Reshaping a nanobody against a DUF3244 protein

The surface in question is a short beta strand and the loops around it, a patch with several tyrosines, prolines and other greasy side chains. It belongs to a DUF3244 domain-containing protein from Ornithobacterium rhinotracheale, and the binder covering it is a 125-residue nanobody. Every structure and outcome here is computed, so treat the effects as plausible predictions that no experiment has checked.

Target sequence: MKKNKFPHILGALFFAILLISCKNTVNSQDINMPLVINPEYRIYDTHGERGYEVSFTLKQKSPRPVAIVLNKIKQNLSDNDYQGKSYHFNVITHTKIKDYKIEVYNSTPNGLIYKDKDTYYLQPIFFNLKN

Starting nanobody: QVQLVESGGGSVQAGGSLRLSCAASGSLSSFDMLGWFRQAPGKEREGVAALYPRSGITYYANSVKGRFTVSLDNAKNTVYLQMNSLKPEDTALYYCAAHRVTKVPSSDRGVYSYWGQGTQVTVSA

Co-folded model of the target and the binder:
Amino acid sequence: MKKNKFPHILGALFFAILLISCKNTVNSQDINMPLVINPEYRIYDTHGERGYEVSFTLKQKSPRPVAIVLNKIKQNLSDNDYQGKSYHFNVITHTKIKDYKIEVYNSTPNGLIYKDKDTYYLQPIFFNLKN
Amino acid sequence: QVQLVESGGGSVQAGGSLRLSCAASGSLSSFDMLGWFRQAPGKEREGVAALYPRSGITYYANSVKGRFTVSLDNAKNTVYLQMNSLKPEDTALYYCAAHRVTKVPSSDRGVYSYWGQGTQVTVSA
Repeated sequence: MKKNKFPHILGALFFAILLISCKNTVNSQDINMPLVINPEYRIYDTHGERGYEVSFTLKQKSPRPVAIVLNKIKQNLSDNDYQGKSYHFNVITHTKIKDYKIEVYNSTPNGLIYKDKDTYYLQPIFFNLKN
Repeated sequence: QVQLVESGGGSVQAGGSLRLSCAASGSLSSFDMLGWFRQAPGKEREGVAALYPRSGITYYANSVKGRFTVSLDNAKNTVYLQMNSLKPEDTALYYCAAHRVTKVPSSDRGVYSYWGQGTQVTVSA
């Protein structure tokens, strides 16, 4: 089979996909990261620990973020940080706990990190500071 | 590459209004989040307002909520910050920024965000 026949078949399928995309006005970017509802935090300072008490809700349960970046602090998330679609956890910025490691991402904007296979992606999020 | 150019800054008395504009050399609607940030002398840069082009959702810092409005004009490829009821505490260098979903860790630290050079807002008592 000549190269031209195979590209025509693949091109026809690709063309049909493009027509559907144009009809829906969504073209190329379809990252299924959930909409983040009411992303907010407050600063806490309690008996030898300081940080951010964070809360938000995801519109969908999946995919789940694996880390947060907030004010240059990166922190991994675990199953203890959510119940259903609701997230509530602390990001520690200062602690007396010996050997606790605080990761600093100086150039990364605030957001949620998602894992897709072997690659991590930051979704930028505006976290609203509360009193 | 996208270039962002802020304009509309200036001096105003408390209670006044200003409208900041951020014109882009590329499509602003292709970004995941558009934002306004400010930095007052001696302080860290802080987020002021954000707009998500795909959903139209907006967010505001508590200190500006009800006074500031962010909007996007796709036809003019420009994001605006309408600032009403200005206070001396709003005095700062205001930046617009555009952000995309990007890989982490990035070996290119400038890839996450595009920034304007800033426009000064000064509010006198």

Numbering runs sequentially along each chain, not by an antibody scheme. At the start, the nanobody's CDR3 loop lies along the target strand from T119 to P124. CDR1 meets the end of that strand, CDR2 covers the target's L35, P39 and F126, and the framework reaches its N128 and K130. Each mutant is made from the best design so far and compared with it.

Mutant 1. The binder takes the swaps D32Y/R109N, and the predicted result is stronger binding. In CDR1, D32 rests only on the target's P124, whereas tyrosine also reaches S28 and Q123 and hydrogen-bonds to Q123. In CDR3, R109 merely grazes the target's S107, and asparagine makes no lasting contact. The tyrosine looks like the source of the gain, though the swaps are not tested separately. Both carry forward.

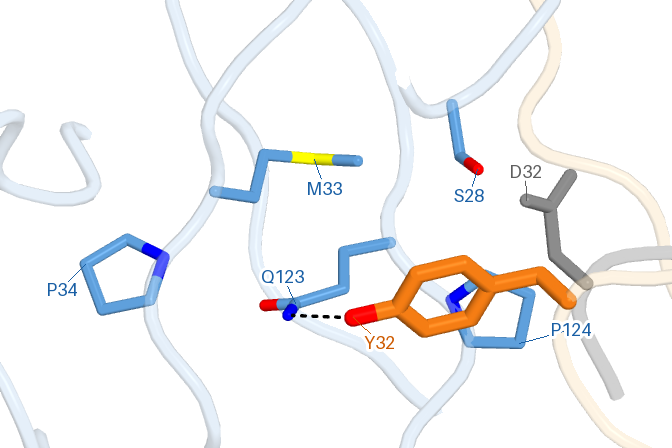
D32Y beside target residues S28, Q123 and P124, with the old side chain gray, the new one orange and the target's residues blue. Only one of the repeated predictions is pictured each time, with dashes for its possible hydrogen bonds; the discussion ignores those that don't recur across predictions.

Mutant 2. Against the best design so far, T102V/V104W likely ties on binding. Both CDR3 positions keep their backbone hydrogen bonds to the target strand, 102 with L122 and 104 with Y120. Tryptophan gives up valine's packing on the target's Y121 and L122, but reaches K74, Y105 and I113 and hydrogen-bonds to T108. The exchange may simply balance out, and neither swap is kept.

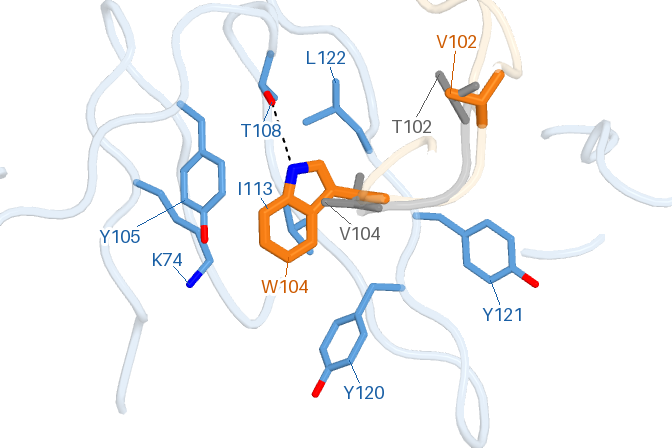
T102V/V104W with target residues K74, Y105, T108, I113, Y120 and L122.

Mutant 3. For Y112N/S113L, the forecast on binding is unfavorable. The ring of Y112, in CDR3, lies against the target's T108, P109 and L122, while the smaller asparagine holds on to none of them. Leucine at 113 settles on the target's P109, and the binder's H99 and S106 pick up contacts, but its N62 loses a hydrogen bond to K130. The additions apparently cannot replace the ring, and the pair is dropped.

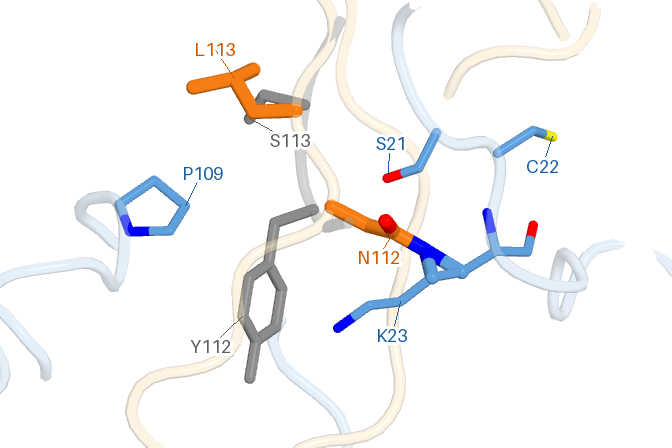
Y112N/S113L near target residues S21, C22, K23 and P109, with the old binder laid onto the new pose.

Mutant 4. According to the prediction, Y52N/R100G makes the binder much worse at holding the target. In CDR2, Y52 hydrogen-bonds to the backbone of the target's P124, and the shorter asparagine only brushes L35. R100 makes slight contacts, but glycine there may loosen CDR3. Elsewhere, the binder's Y32, M33 and Y60 lose their contacts with Q123, I125 and N128 respectively. Either swap could be responsible, and both are discarded.

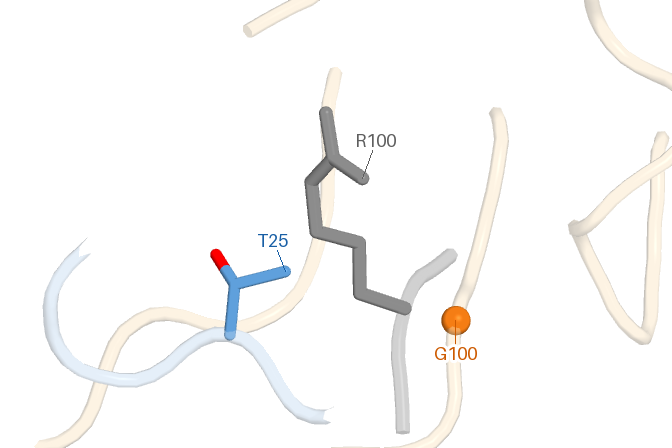
R100G next to the target's T25.

Mutant 5. With Y32L, expected affinity falls sharply. Leucine still packs on the target's Q123 and P124, but it loses S28 and has no polar group to hydrogen-bond with Q123. Because this swap comes alone, it suggests that a greasy side chain is not enough here, and that tyrosine's reach and hydroxyl matter. Y32 stays.

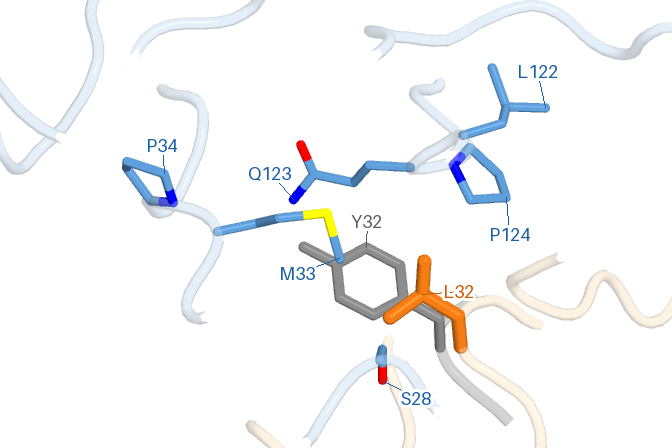
Y32L among target residues S28, Q123 and P124.

Mutant 6. The binder is changed by Y32H/V101E, and a large loss of binding is predicted. The model finds no reliable placement for this mutant, so there are no new contacts to read. Beforehand, V101 in CDR3 sits among the target's V26, S28, M33 and Y121, a mostly nonpolar spot where a charge could be costly. Y32 is gone too, so the cause is uncertain. Neither swap survives.

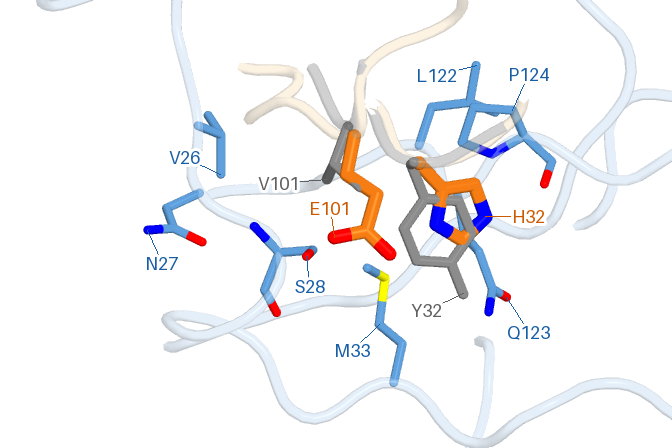
Y32H/V101E laid onto the earlier design's pose, near target residues V26, S28, M33, Q123 and P124.

Mutant 7. Set beside the best design so far, Y52D/N109Q likely loses by a wide margin. Again the complex cannot be placed with confidence. The binder's N109 has no stable contact to lose, so suspicion falls on Y52. Aspartate probably cannot replace its hydrogen bond to the target backbone, and it brings a charge near L35 and F126. The pair is set aside.

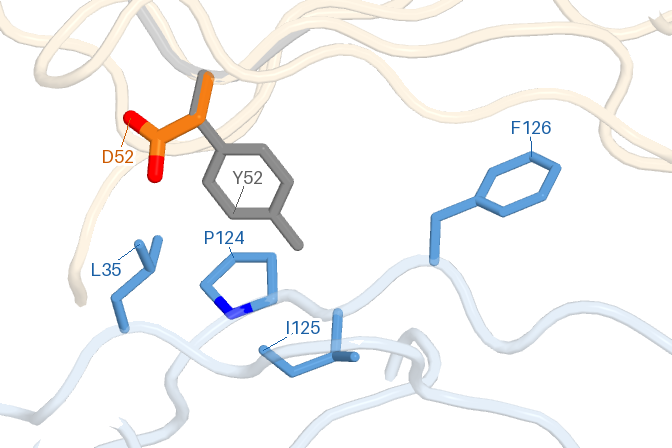
Y52D laid onto the earlier design's pose, beside target residues L35, P124, I125 and F126.

Mutant 8. H99F comes out as favorable for modelled binding. Histidine at this CDR3 position touches the target's P124, and phenylalanine touches both P124 and P109. Proline rings pack well against aromatic faces, so a slightly larger, nonpolar ring spanning the two is a plausible source of the gain. F99 joins Y32 and N109 in the best design so far.

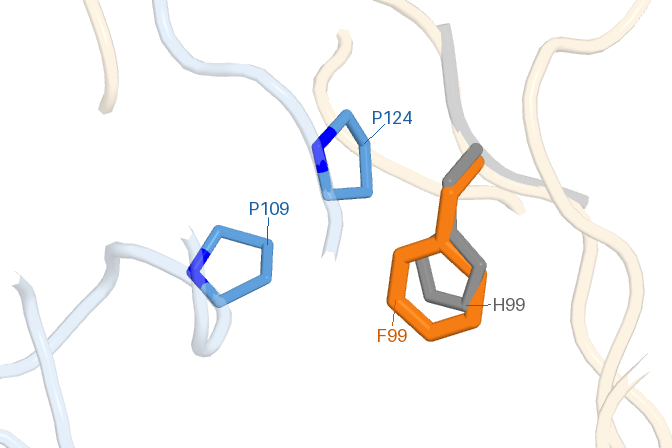
H99F with the target's P109 and P124.

Mutant 9. The prediction has Y32M/K103Y holding the target far less well. Methionine keeps only the target's P124, giving up both packing and hydrogen bonding with Q123. In CDR3, tyrosine at 103 keeps lysine's contacts with the target's T119 and Y121 and adds V26, while the binder's N62 trades a hydrogen bond to N128 for one to L129. The loss echoes Y32L, so K103Y may not be at fault. Both are dropped.

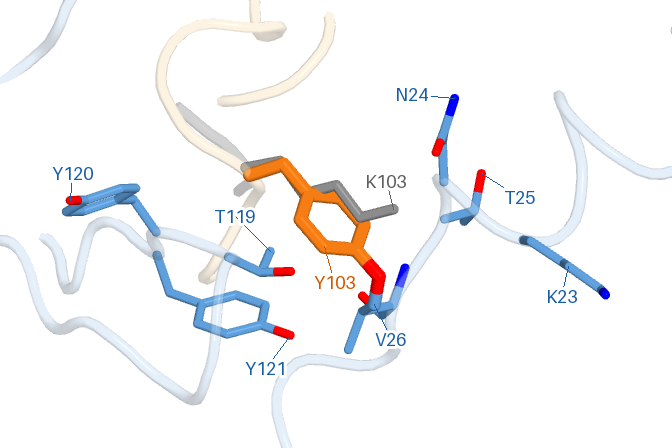
K103Y near target residues V26, T119 and Y121.

Mutant 10. For V101H, computed affinity is compromised. Valine packs on the target's M33 and Y121. Histidine keeps M33 but leaves Y121, touching Q29 and I31 instead. A polar ring seems a poorer match for this spot than a compact, branched hydrocarbon, and valine remains.

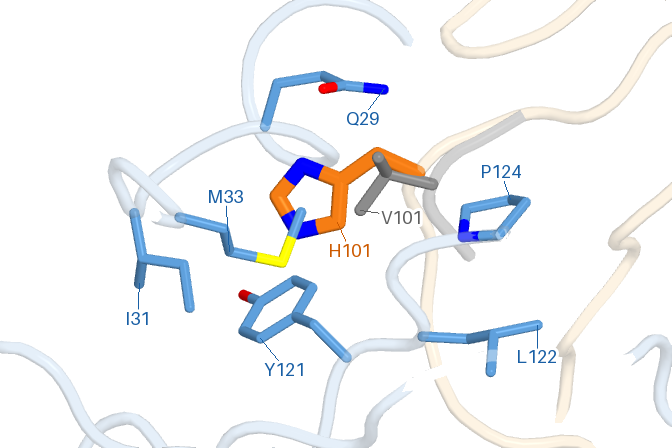
V101H with target residues Q29, I31, M33 and Y121.

Mutant 11. The binder receives Y32H/S107L, and weaker binding is the predicted result. Histidine still packs on the target's Q123 and P124, but its hydrogen bond goes to the P124 backbone instead of Q123. In CDR3, leucine turns the idle position 107 into a contact with the target's K74, Y105 and I113, with a backbone hydrogen bond to T108. This may soften the cost of losing Y32, but neither swap is kept.

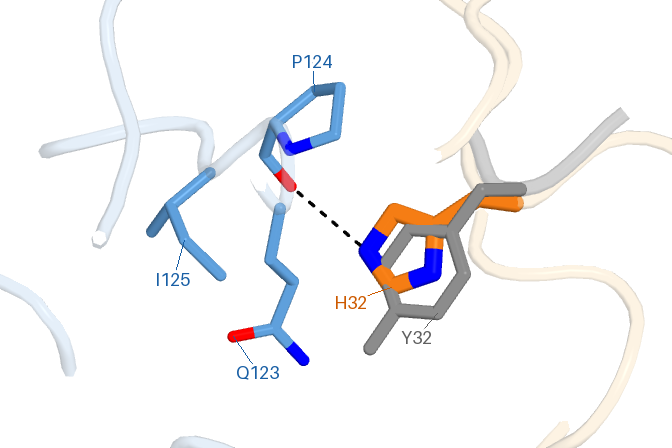
Y32H beside target residues Q123, P124 and I125.

Mutant 12. Against the best design so far, M33S/V101F likely loses heavily. The binder's M33, in CDR1, lies across the target's P124, I125 and F126, and serine hardly reaches P124. Phenylalanine at 101 keeps the target's M33 and Y121 and adds S28, L122 and Q123. The lost methionine packing, crowding by the new ring, or both could explain the drop. The pair is discarded.

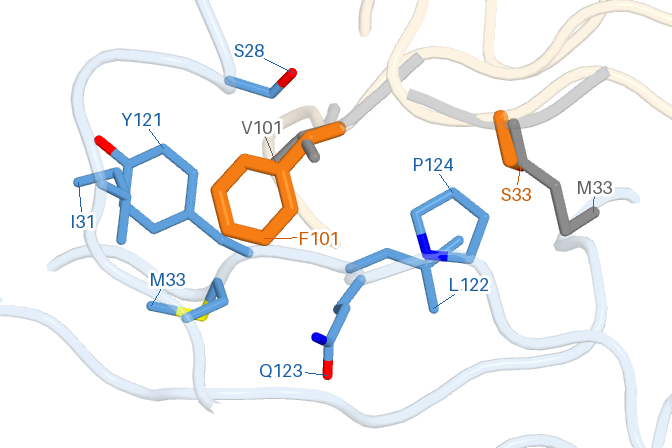
M33S/V101F among target residues S28, M33, Y121, L122, Q123 and P124.

Mutant 13. F99E/V101I has about no net effect on predicted binding. Glutamate still lies against the target's P109 and P124. Isoleucine keeps valine's contacts with the target's M33 and Y121 and adds Q29, and the binder's Y112 gains the target's S107. Both swaps could be neutral, or one could offset the other. The best design so far stands.

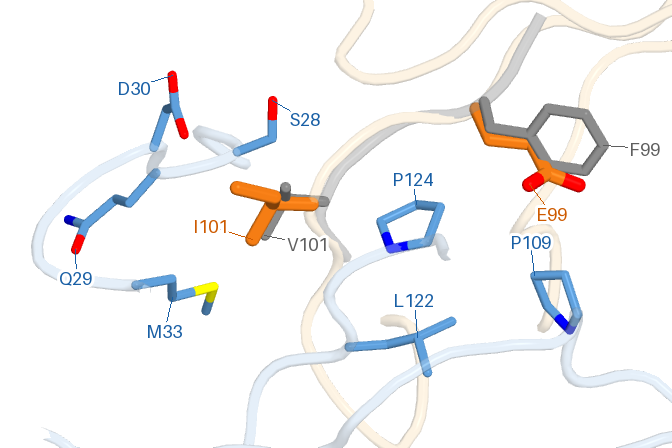
F99E/V101I with target residues Q29, M33, P109 and P124.

Mutant 14. According to the prediction, F99E/T102V greatly weakens the binder's grip. Position 99 still touches the target's two prolines and 102 keeps its backbone bond with L122, so the contacts do not explain the result. Each swap has already appeared in a tie, which hints that a swap's effect depends on its companion. Neither is carried forward.

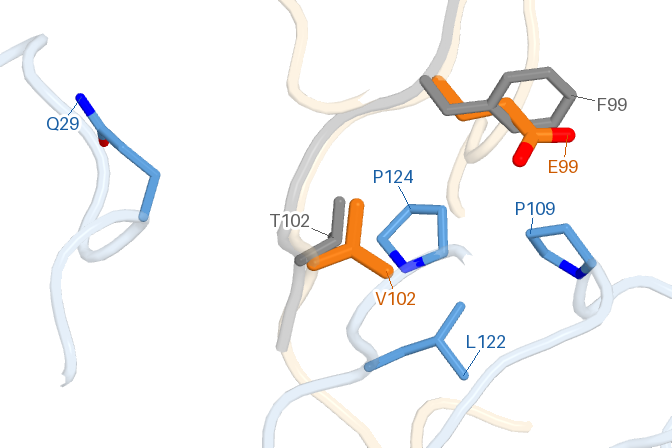
F99E/T102V near target residues P109, L122 and P124.

Mutant 15. With V101I/S106L, expected affinity improves. Isoleucine keeps the target's M33 and trades Y121 for V26 and S28, while the binder's Y112 again picks up the target's S107. Neither serine nor leucine at 106, also in CDR3, makes a lasting contact. A slightly longer branched side chain at 101 may fit more snugly, though an indirect effect of L106 cannot be excluded. Both swaps are kept.

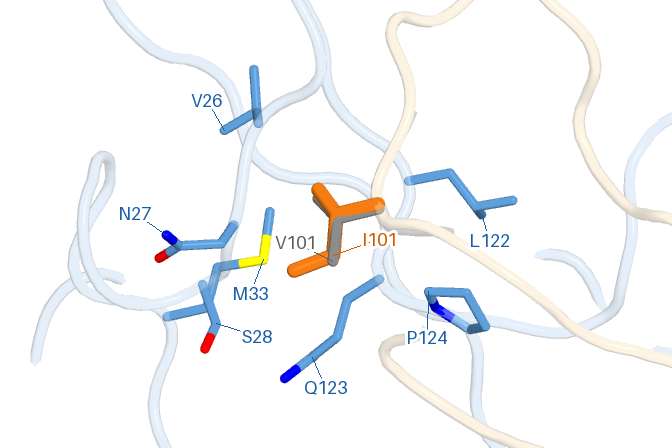
V101I near target residues V26, S28 and M33, with the old binder laid onto the new pose.

Mutant 16. The binder is changed by Y32A/I101F, and predicted binding drops steeply. Alanine touches only the target's P124, losing S28, Q123 and the hydrogen bond. Phenylalanine keeps the target's S28 and M33 but exchanges V26 for Q123. Removing Y32 may be enough to account for this, so the ring's share is unclear. The pair is dropped.

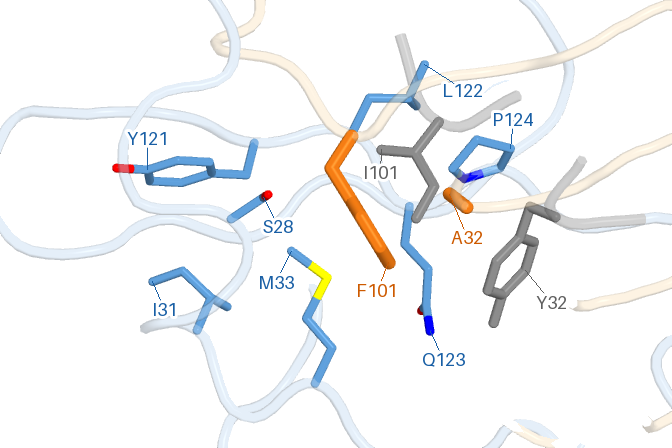
Y32A/I101F among target residues S28, M33, Q123 and P124.

Mutant 17. Compared with the best design so far, R100H/I101Y likely binds far more weakly. R100 here rests on the target's T25, which histidine abandons, only skimming L122 and P124. Tyrosine at 101 keeps the target's M33 but leaves V26 and S28 for Y121 and L122. This fits the poor showing of other rings at 101, although R100H may contribute. Neither is kept.

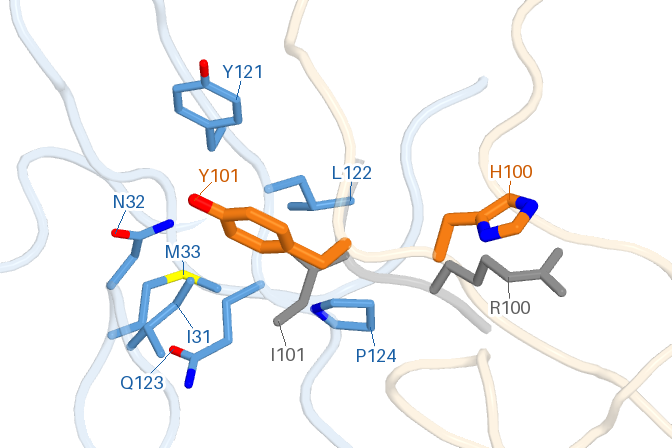
R100H/I101Y with target residues M33, Y121, L122 and P124.

Mutant 18. For Y112T, the computed effect on binding is unfavorable. Tyrosine spans the target's S107, T108, P109 and L122, while threonine reaches only P109. The binder's V104 also shifts, losing L122 and gaining I113 and Y121. As with asparagine, a small side chain seems unable to cover this patch, so Y112 stays.

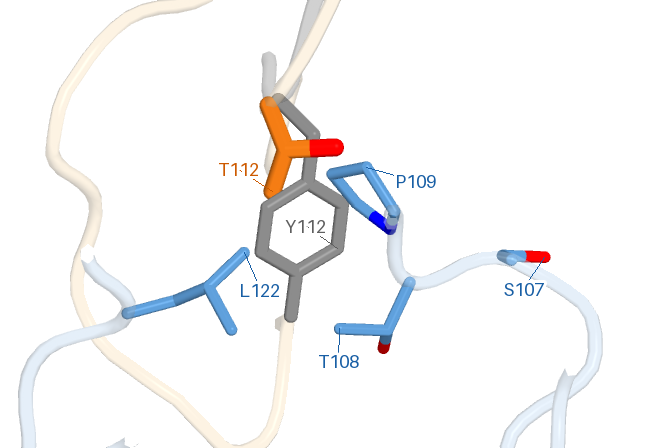
Y112T beside target residues S107, T108, P109 and L122.

The best design overall is mutant 15, which carries D32Y/H99F/V101I/S106L/R109N. It is predicted to bind far better than the starting nanobody, and its interface is modelled with confidence.

Final nanobody: QVQLVESGGGSVQAGGSLRLSCAASGSLSSFYMLGWFRQAPGKEREGVAALYPRSGITYYANSVKGRFTVSLDNAKNTVYLQMNSLKPEDTALYYCAAFRITKVPLSDNGVYSYWGQGTQVTVSA

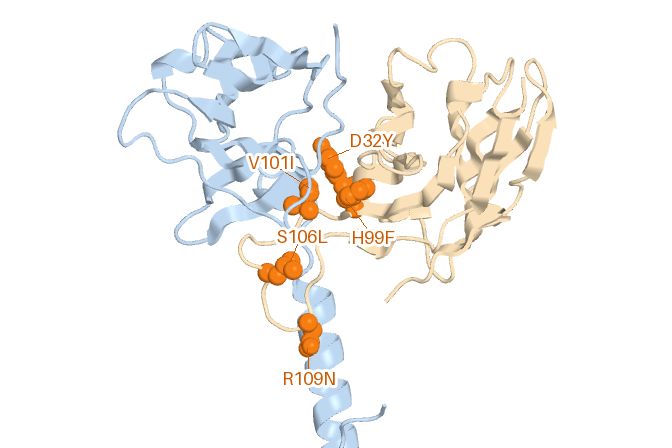
The whole final complex, with the target pale blue, the binder pale orange and the side chains that differ from the start as orange spheres.

So what does this target want? The predictions favor a binder that pairs its backbone with the target's Y120 and L122, through positions 104 and 102, and surrounds the nearby prolines with aromatic rings. Tyrosine at 32 is the clearest preference, covering the target's P124 and hydrogen-bonding to Q123. Phenylalanine at 99 bridges P109 and P124, though glutamate ties in one pairing. Tyrosine at 112 covers the target from S107 to P109, along with L122. At 101, facing the target's M33, the predictions favor a branched hydrocarbon, valine or isoleucine.

They also support keeping the binder's M33 on the target's P124 to F126, its Y52 for a hydrogen bond to the backbone there, and its R100, although these are only changed alongside other swaps. The things to avoid are replacing Y32, shrinking Y112, and putting a ring or an acid at 101. Extra contacts alone are a poor guide, since large side chains at 103, 104 and 107 all reach new target residues in mutants that bring no predicted gain.